Designing a minibinder against YciE

The target is the ferritin-like metal-binding protein YciE from the Terrabacteria group.

Target sequence (possibly one domain of the protein): MFLAHYLGLLHRSERELAGALRDVAADHRDEADVFHICRRLAERCDDHVGRLAPFVERYAEDAPDEPRRLHSALFDGTRAGGLGLLRDLHDLYLMAAECDVTWTLIGQAAQGARDEKPAGVVARCETETAIQLLWLRTRMKQAAPRALVVAT

Starting binder sequence: SERKAIQMGNYAILQFGLDGVKEPPGLTKEEKKIIEKGLRISLKEYKSDPAFEKEEINAVKKALKKIRSQM

Folding the sequences together gives this model.
Amino acid sequence: MFLAHYLGLLHRSERELAGALRDVAADHRDEADVFHICRRLAERCDDHVGRLAPFVERYAEDAPDEPRRLHSALFDGTRAGGLGLLRDLHDLYLMAAECDVTWTLIGQAAQGARDEKPAGVVARCETETAIQLLWLRTRMKQAAPRALVVAT
Amino acid sequence: SERKAIQMGNYAILQFGLDGVKEPPGLTKEEKKIIEKGLRISLKEYKSDPAFEKEEINAVKKALKKIRSQM
């Protein structure tokens, strides 16, 4: 069942996003909101991973390998300075967007399979992922003028 | 500083938006004042700049109402 692949994809995507959020927090301590918020968001990703684990195990019968391409190129370390912050936020946004799309697809698949056990998990985690995306988008808007115009 | 106030406001917007916490843990009276100031500054900026969407403005308004109720 291809649902097992998407559960594995999302589980890995959430783990990798949590790690990237922590790395961005650690390397941008001079931005107090980024430092604290990325750590908070990483905790939410950890919660999502924990909530996913039972369903990953439940559908694991045909889950040989997790998808190879999930985040191989999006986040390869942080950058310093104002442009580095903008680029790191951009990478986080793309990673969170992949999580968001995958949550949506799993939600539709669960509905089609008439399996309502994950419905509450999907609803909660998708709502939190949408909040992450909104914050990242807003924060990039705040950072962009200085990074792209002033820093030339 | 205005920058620090805005950043504290950004944190409050996220914290209240996640709705898993009805009251932020352990905010001092001074921290609440700084957050309220930052949210006021952000609200003015977001309302005047078309790059900021209604959802973003509403998040600031919600956070501002909530922090003021705790002051």

All structures and outcomes here are computed predictions, with no binding measurements behind them.

1. What does N10H do to the starting design? Asn10, in the binder's first helix, hydrogen-bonds to target Asp33 and Gln142. The variant comes out far behind in the prediction. It cannot be placed reliably on the target, perhaps because a histidine ring cannot reproduce the amide's hydrogen-bonding geometry.

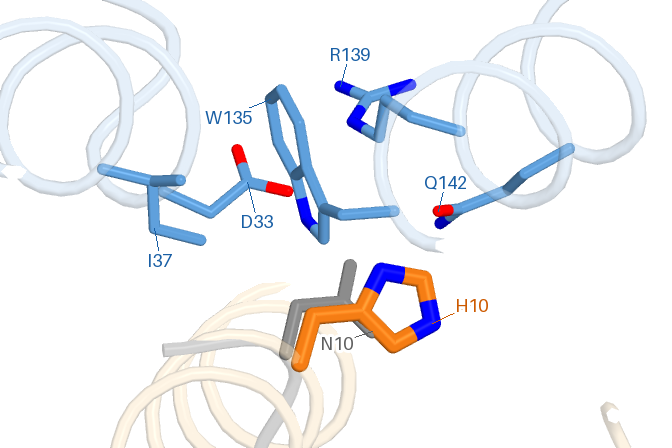
N10H near target Asp33 and Gln142, with the old side chain in gray, the new one in orange and target residues in blue. Dashes in these pictures mark polar contacts in a single prediction; the description keeps to bonds found in a majority of the models.

2. How do G17F and E56T fare together? Binder Gly17 (helix 1) only grazes target Ile131, while Glu56 (helix 3) touches target Leu134, hydrogen-bonds to Thr138 and forms a salt bridge with Lys141. The modelled interface deteriorates sharply. Phe17 reaches Ile131 and Leu134, and Thr56 keeps the Thr138 bond, but the salt bridge disappears. Either the added bulk or the lost charge could be responsible.

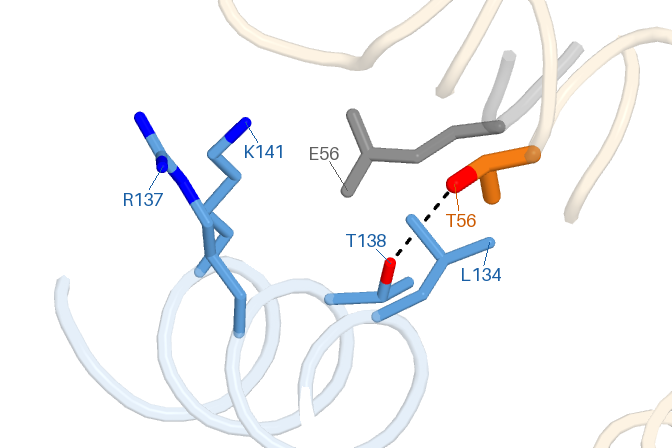
E56T beside target Leu134, Thr138 and Lys141.

3. What happens with N10S, which puts a smaller polar group where binder Asn10 bonds to target Asp33 and Gln142? The modelled interaction gets much weaker. No dependable binding arrangement emerges; serine may be too short to span the two partners.

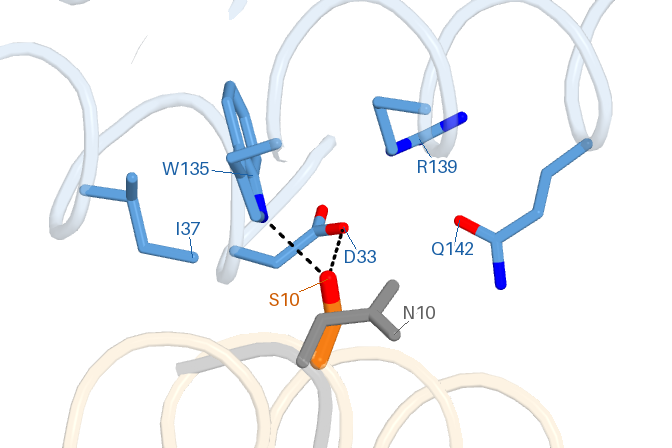
N10S beside target Asp33 and Gln142.

4. What is the effect of Q15M? Gln15, on binder helix 1, hydrogen-bonds to target Arg40. The modelled interface improves, and this becomes the working design. Met15 lies against Arg40, binder Asp19 gains a salt bridge to that arginine, and binder Leu18 reaches target Leu134. Arginine has a hydrocarbon stem and a charged tip, so a nonpolar neighbor plus an acid may suit it well.

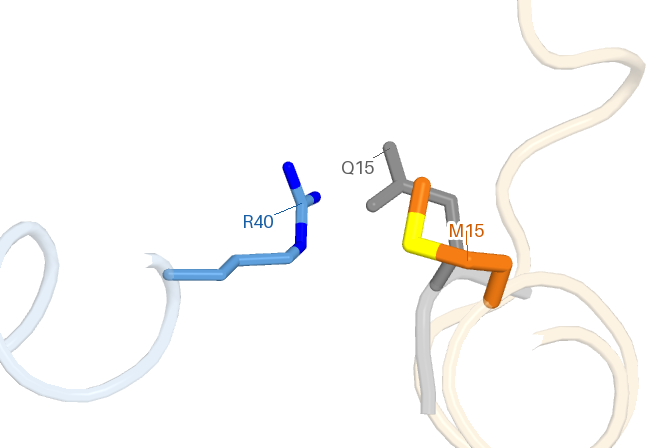
Q15M beside target Arg40.

5. How does E53L fare, replacing a binder loop glutamate that pairs with target Arg137? It is predicted to be deleterious and is not kept. Leu53 hardly reaches target Arg137 or Lys141, so it seems to give up a salt bridge for little packing in return.

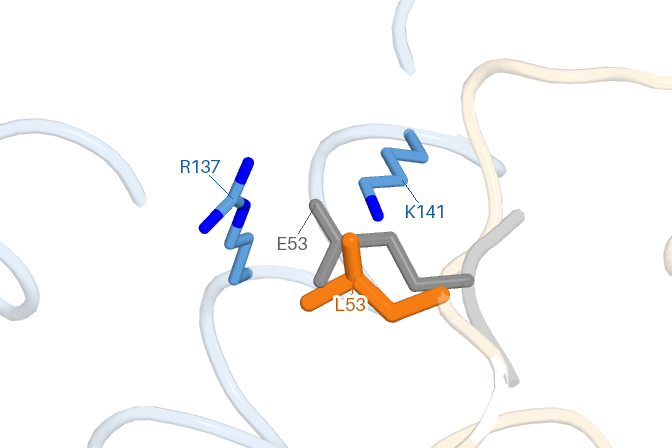
E53L beside target Arg137 and Lys141.

6. What does N10H do with Met15 in place? Binder Asn10 still bonds to target Asp33 and Gln142. The variant falls far behind the working design in the prediction. Again no trustworthy placement is found, suggesting that Met15 cannot offset a poor fit at position 10.

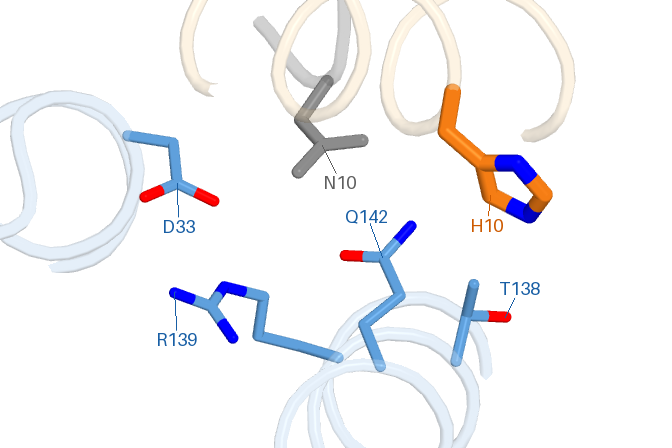
N10H near target Asp33, Arg139 and Gln142.

7. What follows from L18D? Leu18, on binder helix 1, rests against target Ile131 and Leu134. The substitution is predicted to be strongly deleterious. Asp18 only brushes Ile131, and binder Leu14 loses contact with target Trp135. A short, charged side chain is probably a poor cover for this hydrophobic patch.

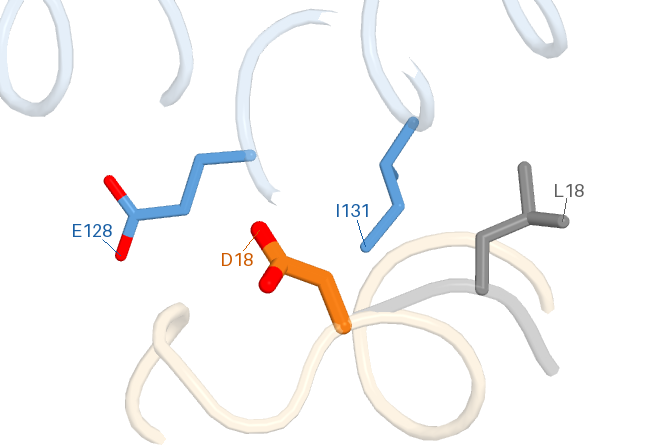
L18D near target Glu128 and Ile131, with the old binder laid onto the new pose.

8. What about Q7I with L18G? In binder helix 1, Gln7 hydrogen-bonds to target Glu31 and touches Asp33, while Leu18 covers target Ile131 and Leu134. The modelled interaction becomes far weaker, and the binder's position is uncertain. Isoleucine cannot make the side-chain hydrogen bond, and glycine removes packing surface and tends to destabilize helices, so either could be the cause.

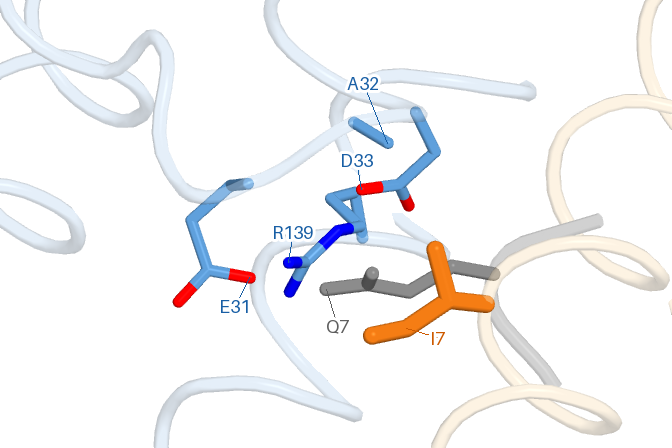
Q7I beside target Glu31, Ala32 and Asp33.

9. How does the target respond to L14F? Leu14, on binder helix 1, sits among target Ile37, Leu41 and Trp135. The variant comes out ahead in the prediction and becomes the working design. Phe14 keeps those neighbors and adds target Arg40, while binder Leu18 trades target Ile131 for Trp135. The ring may fill this largely hydrophobic site more fully, at least in the present sequence.

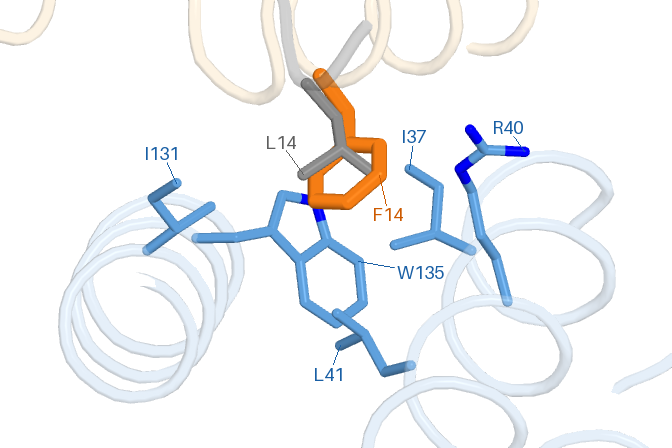
L14F among target Ile37, Arg40, Leu41 and Trp135.

10. What does F14S do, removing the binder ring that meets target Ile37, Arg40, Leu41 and Trp135? The modelled interface deteriorates greatly. Ser14 touches Ile37 and hydrogen-bonds to Arg40 but leaves Leu41 and Trp135. The new bond apparently cannot make up for the lost hydrophobic burial.

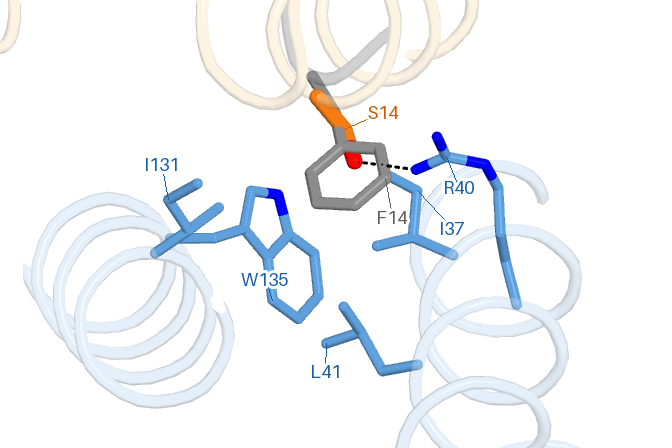
F14S among target Ile37, Arg40, Leu41 and Trp135.

11. How do D19Y and F52T fare as a pair? Binder Asp19 (helix 1) now forms salt bridges with target Arg40 and Arg44, and Phe52 (loop) leans on target Lys141 and Gln142. The pair comes out behind in the prediction. Tyr19 hydrogen-bonds to Arg44, Thr52 scarcely meets Lys141, and binder Tyr46 and Glu56 lose some packing. Both the lost charge and the smaller loop residue may contribute.

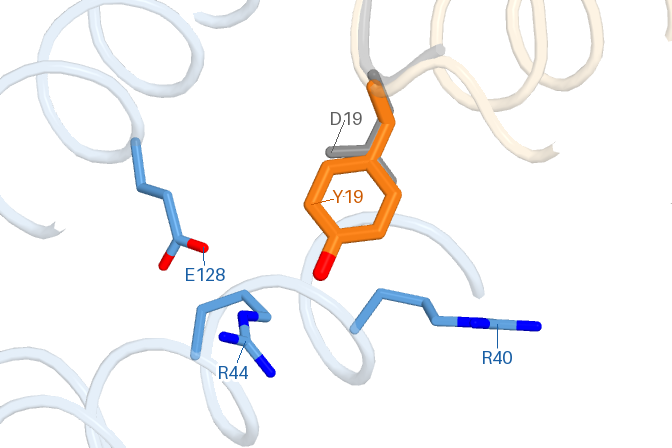
D19Y beside target Arg40 and Arg44.

12. What comes of Y11M, where Tyr11 on binder helix 1 lies against target His36? The substitution is predicted to be neutral, and Tyr11 stays. Met11 touches target Asp33 and Ile37 as well as His36, showing that wider contact need not bring a predicted gain.

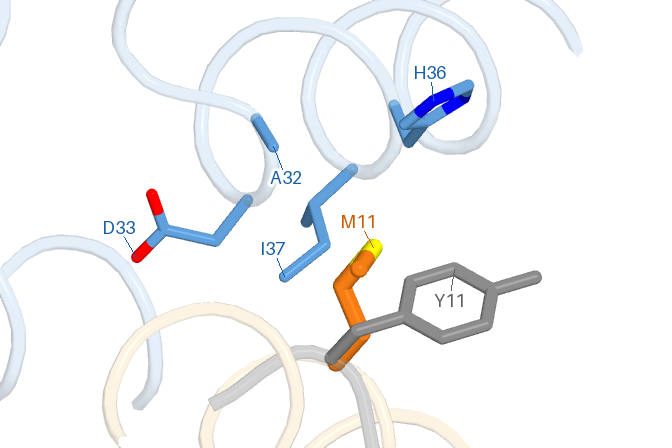
Y11M beside target Asp33, His36 and Ile37.

13. What do D19E and Y46F do together? Binder Asp19 pairs with target Arg40 and Arg44, while Tyr46 (helix 2) touches target Thr138 and hydrogen-bonds to Gln142. The modelled interaction gets stronger, and both enter the working design. Glu19 keeps the salt bridges and also lies against target Arg40 and Ile131; Phe46 rests on Thr138 and Gln142 without the hydrogen bond. Glutamate's longer reach may help, but neither substitution can be credited alone.

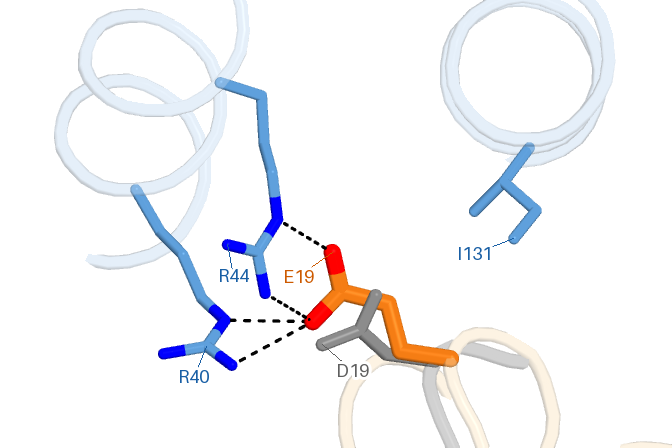
D19E beside target Arg40, Arg44 and Ile131.

14. What is the effect of E55Y, at a binder helix 3 position that touches target Leu134? The variant comes out about level in the prediction and is not adopted. Tyr55 still meets Leu134, and binder Glu53 gains a salt bridge to target Lys141, without evident benefit.

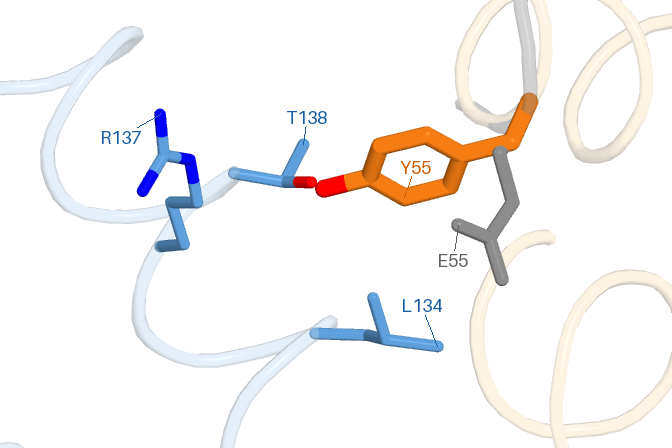
E55Y near target Leu134, Arg137 and Thr138.

15. And E55D, which shortens the binder acid resting on target Leu134? The modelled interaction is essentially unchanged, so Glu55 stays. Asp55 maintains the contact, which seems to depend little on side-chain size or charge.

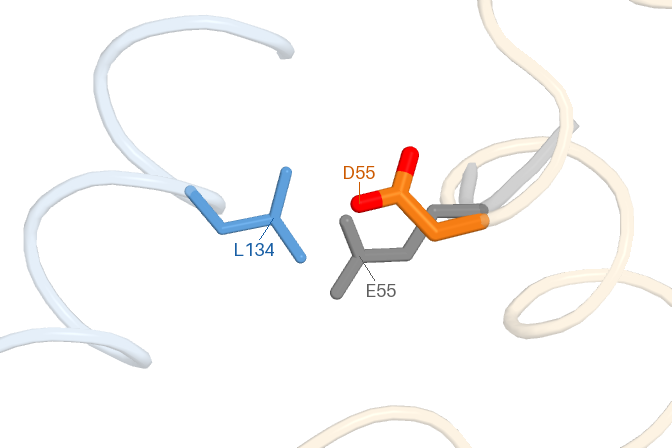
E55D beside target Leu134.

16. What happens when E19Q and E56Q turn two binder acids into amides? Glu19 pairs with target Arg40 and Arg44, and Glu56 pairs with target Lys141 and hydrogen-bonds to Thr138. The modelled interface deteriorates. Gln19 hydrogen-bonds to Arg40, and Gln56 to Thr138 and Lys141, but their salt bridges are gone. Negative charge probably matters at one or both positions.

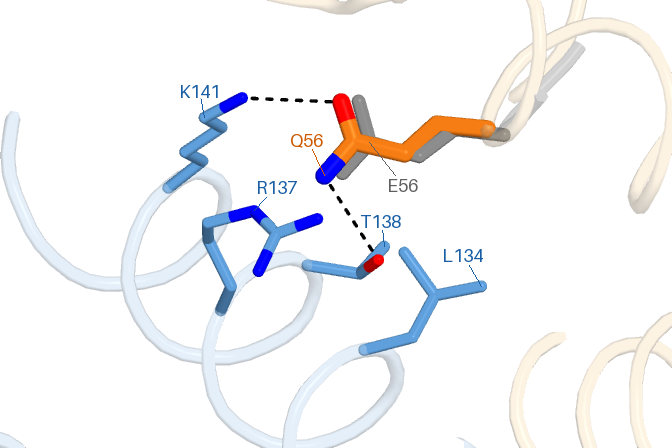
E56Q beside target Thr138 and Lys141.

17. How does E19D fare with E56L? Binder Glu19 meets target Arg40, Arg44 and Ile131, and Glu56 engages target Thr138 and Lys141. The combination is predicted to be deleterious. Asp19 retains its salt bridges but not the packing, while Leu56 contacts target Leu134 and Thr138 and gives up the polar bonds. Binder Phe46 also slips from target Thr138 and Gln142, so several losses could explain the result.

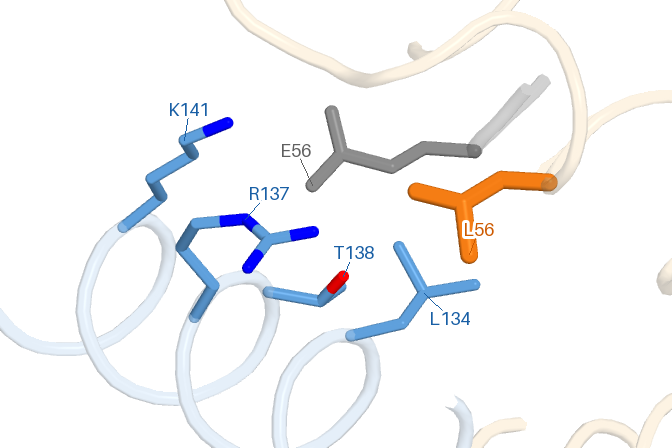
E56L near target Leu134, Thr138 and Lys141.

18. What does F14L, a return to leucine, do now? Binder Phe14 contacts target Ile37, Arg40, Leu41, Ile131 and Trp135. The reversal is predicted to be neutral, and Phe14 stays. Leu14 retains Ile37, Leu41 and Trp135, binder Tyr11 and Leu18 pick up Ile37 and Ile131 respectively, and binder Asn10 gains a backbone hydrogen bond to Trp135. These shifts may compensate, so the ring's advantage in round 9 appears to depend on the surrounding sequence.

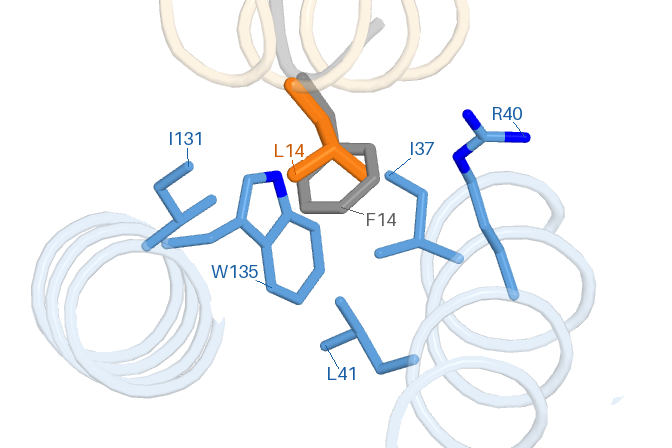
F14L among target Ile37, Leu41, Ile131 and Trp135.

19. What does N10I do, placing a nonpolar side chain where binder Asn10 hydrogen-bonds to target Asp33 and Gln142? The modelled interaction gets weaker. Ile10 fits against target Asp33, Arg139 and Gln142, and this packing may partly replace the lost bonds, since the setback is smaller than with histidine or serine in earlier rounds.

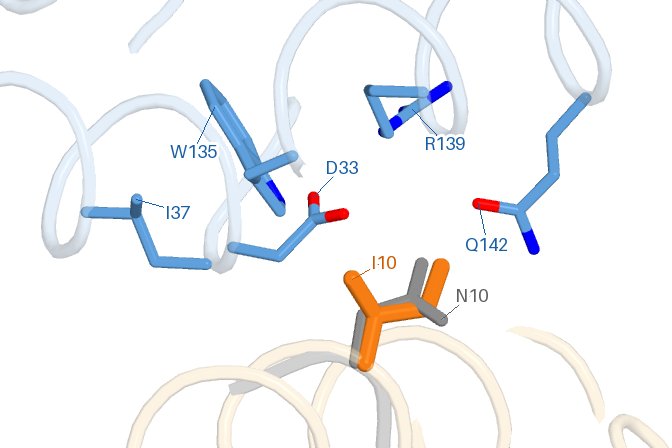
N10I beside target Asp33, Arg139 and Gln142.

The best design overall carries L14F, Q15M, D19E and Y46F, and comes out far ahead of the start in the prediction.

Final binder sequence: SERKAIQMGNYAIFMFGLEGVKEPPGLTKEEKKIIEKGLRISLKEFKSDPAFEKEEINAVKKALKKIRSQM

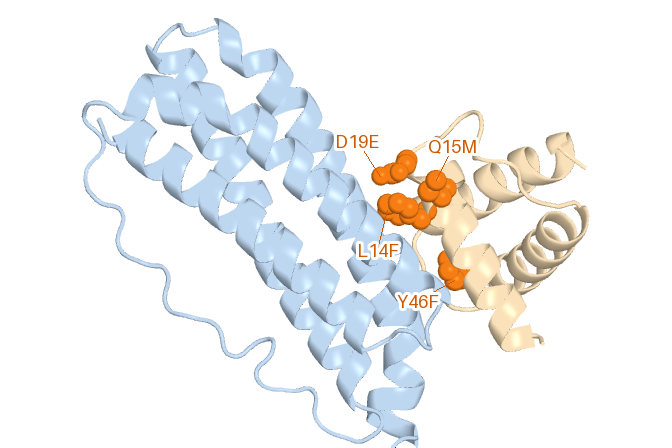
The final complex, with the target in pale blue, the binder in pale orange and side chains that differ from the start as orange spheres.

The predictions favor a binder whose first helix covers the target's hydrophobic patch of Ile37, Leu41, Ile131, Leu134 and Trp135, using phenylalanine or leucine at position 14 and leucine at 18. On either side, they favor binder Asn10 linking target Asp33 and Gln142, and binder Met15 against target Arg40. An acid at binder position 53 suits target Arg137.

Evidence from paired substitutions is less direct. It supports binder Glu19 facing target Arg40 and Arg44, binder Glu56 facing target Thr138 and Lys141, and binder Phe46 and Phe52 near target Gln142. Binder positions 11 and 55 tolerate the replacements tried. The predictions argue against replacing Asn10, putting small polar or charged residues on the hydrophobic patch, and removing the acids that face the target's arginines and lysine.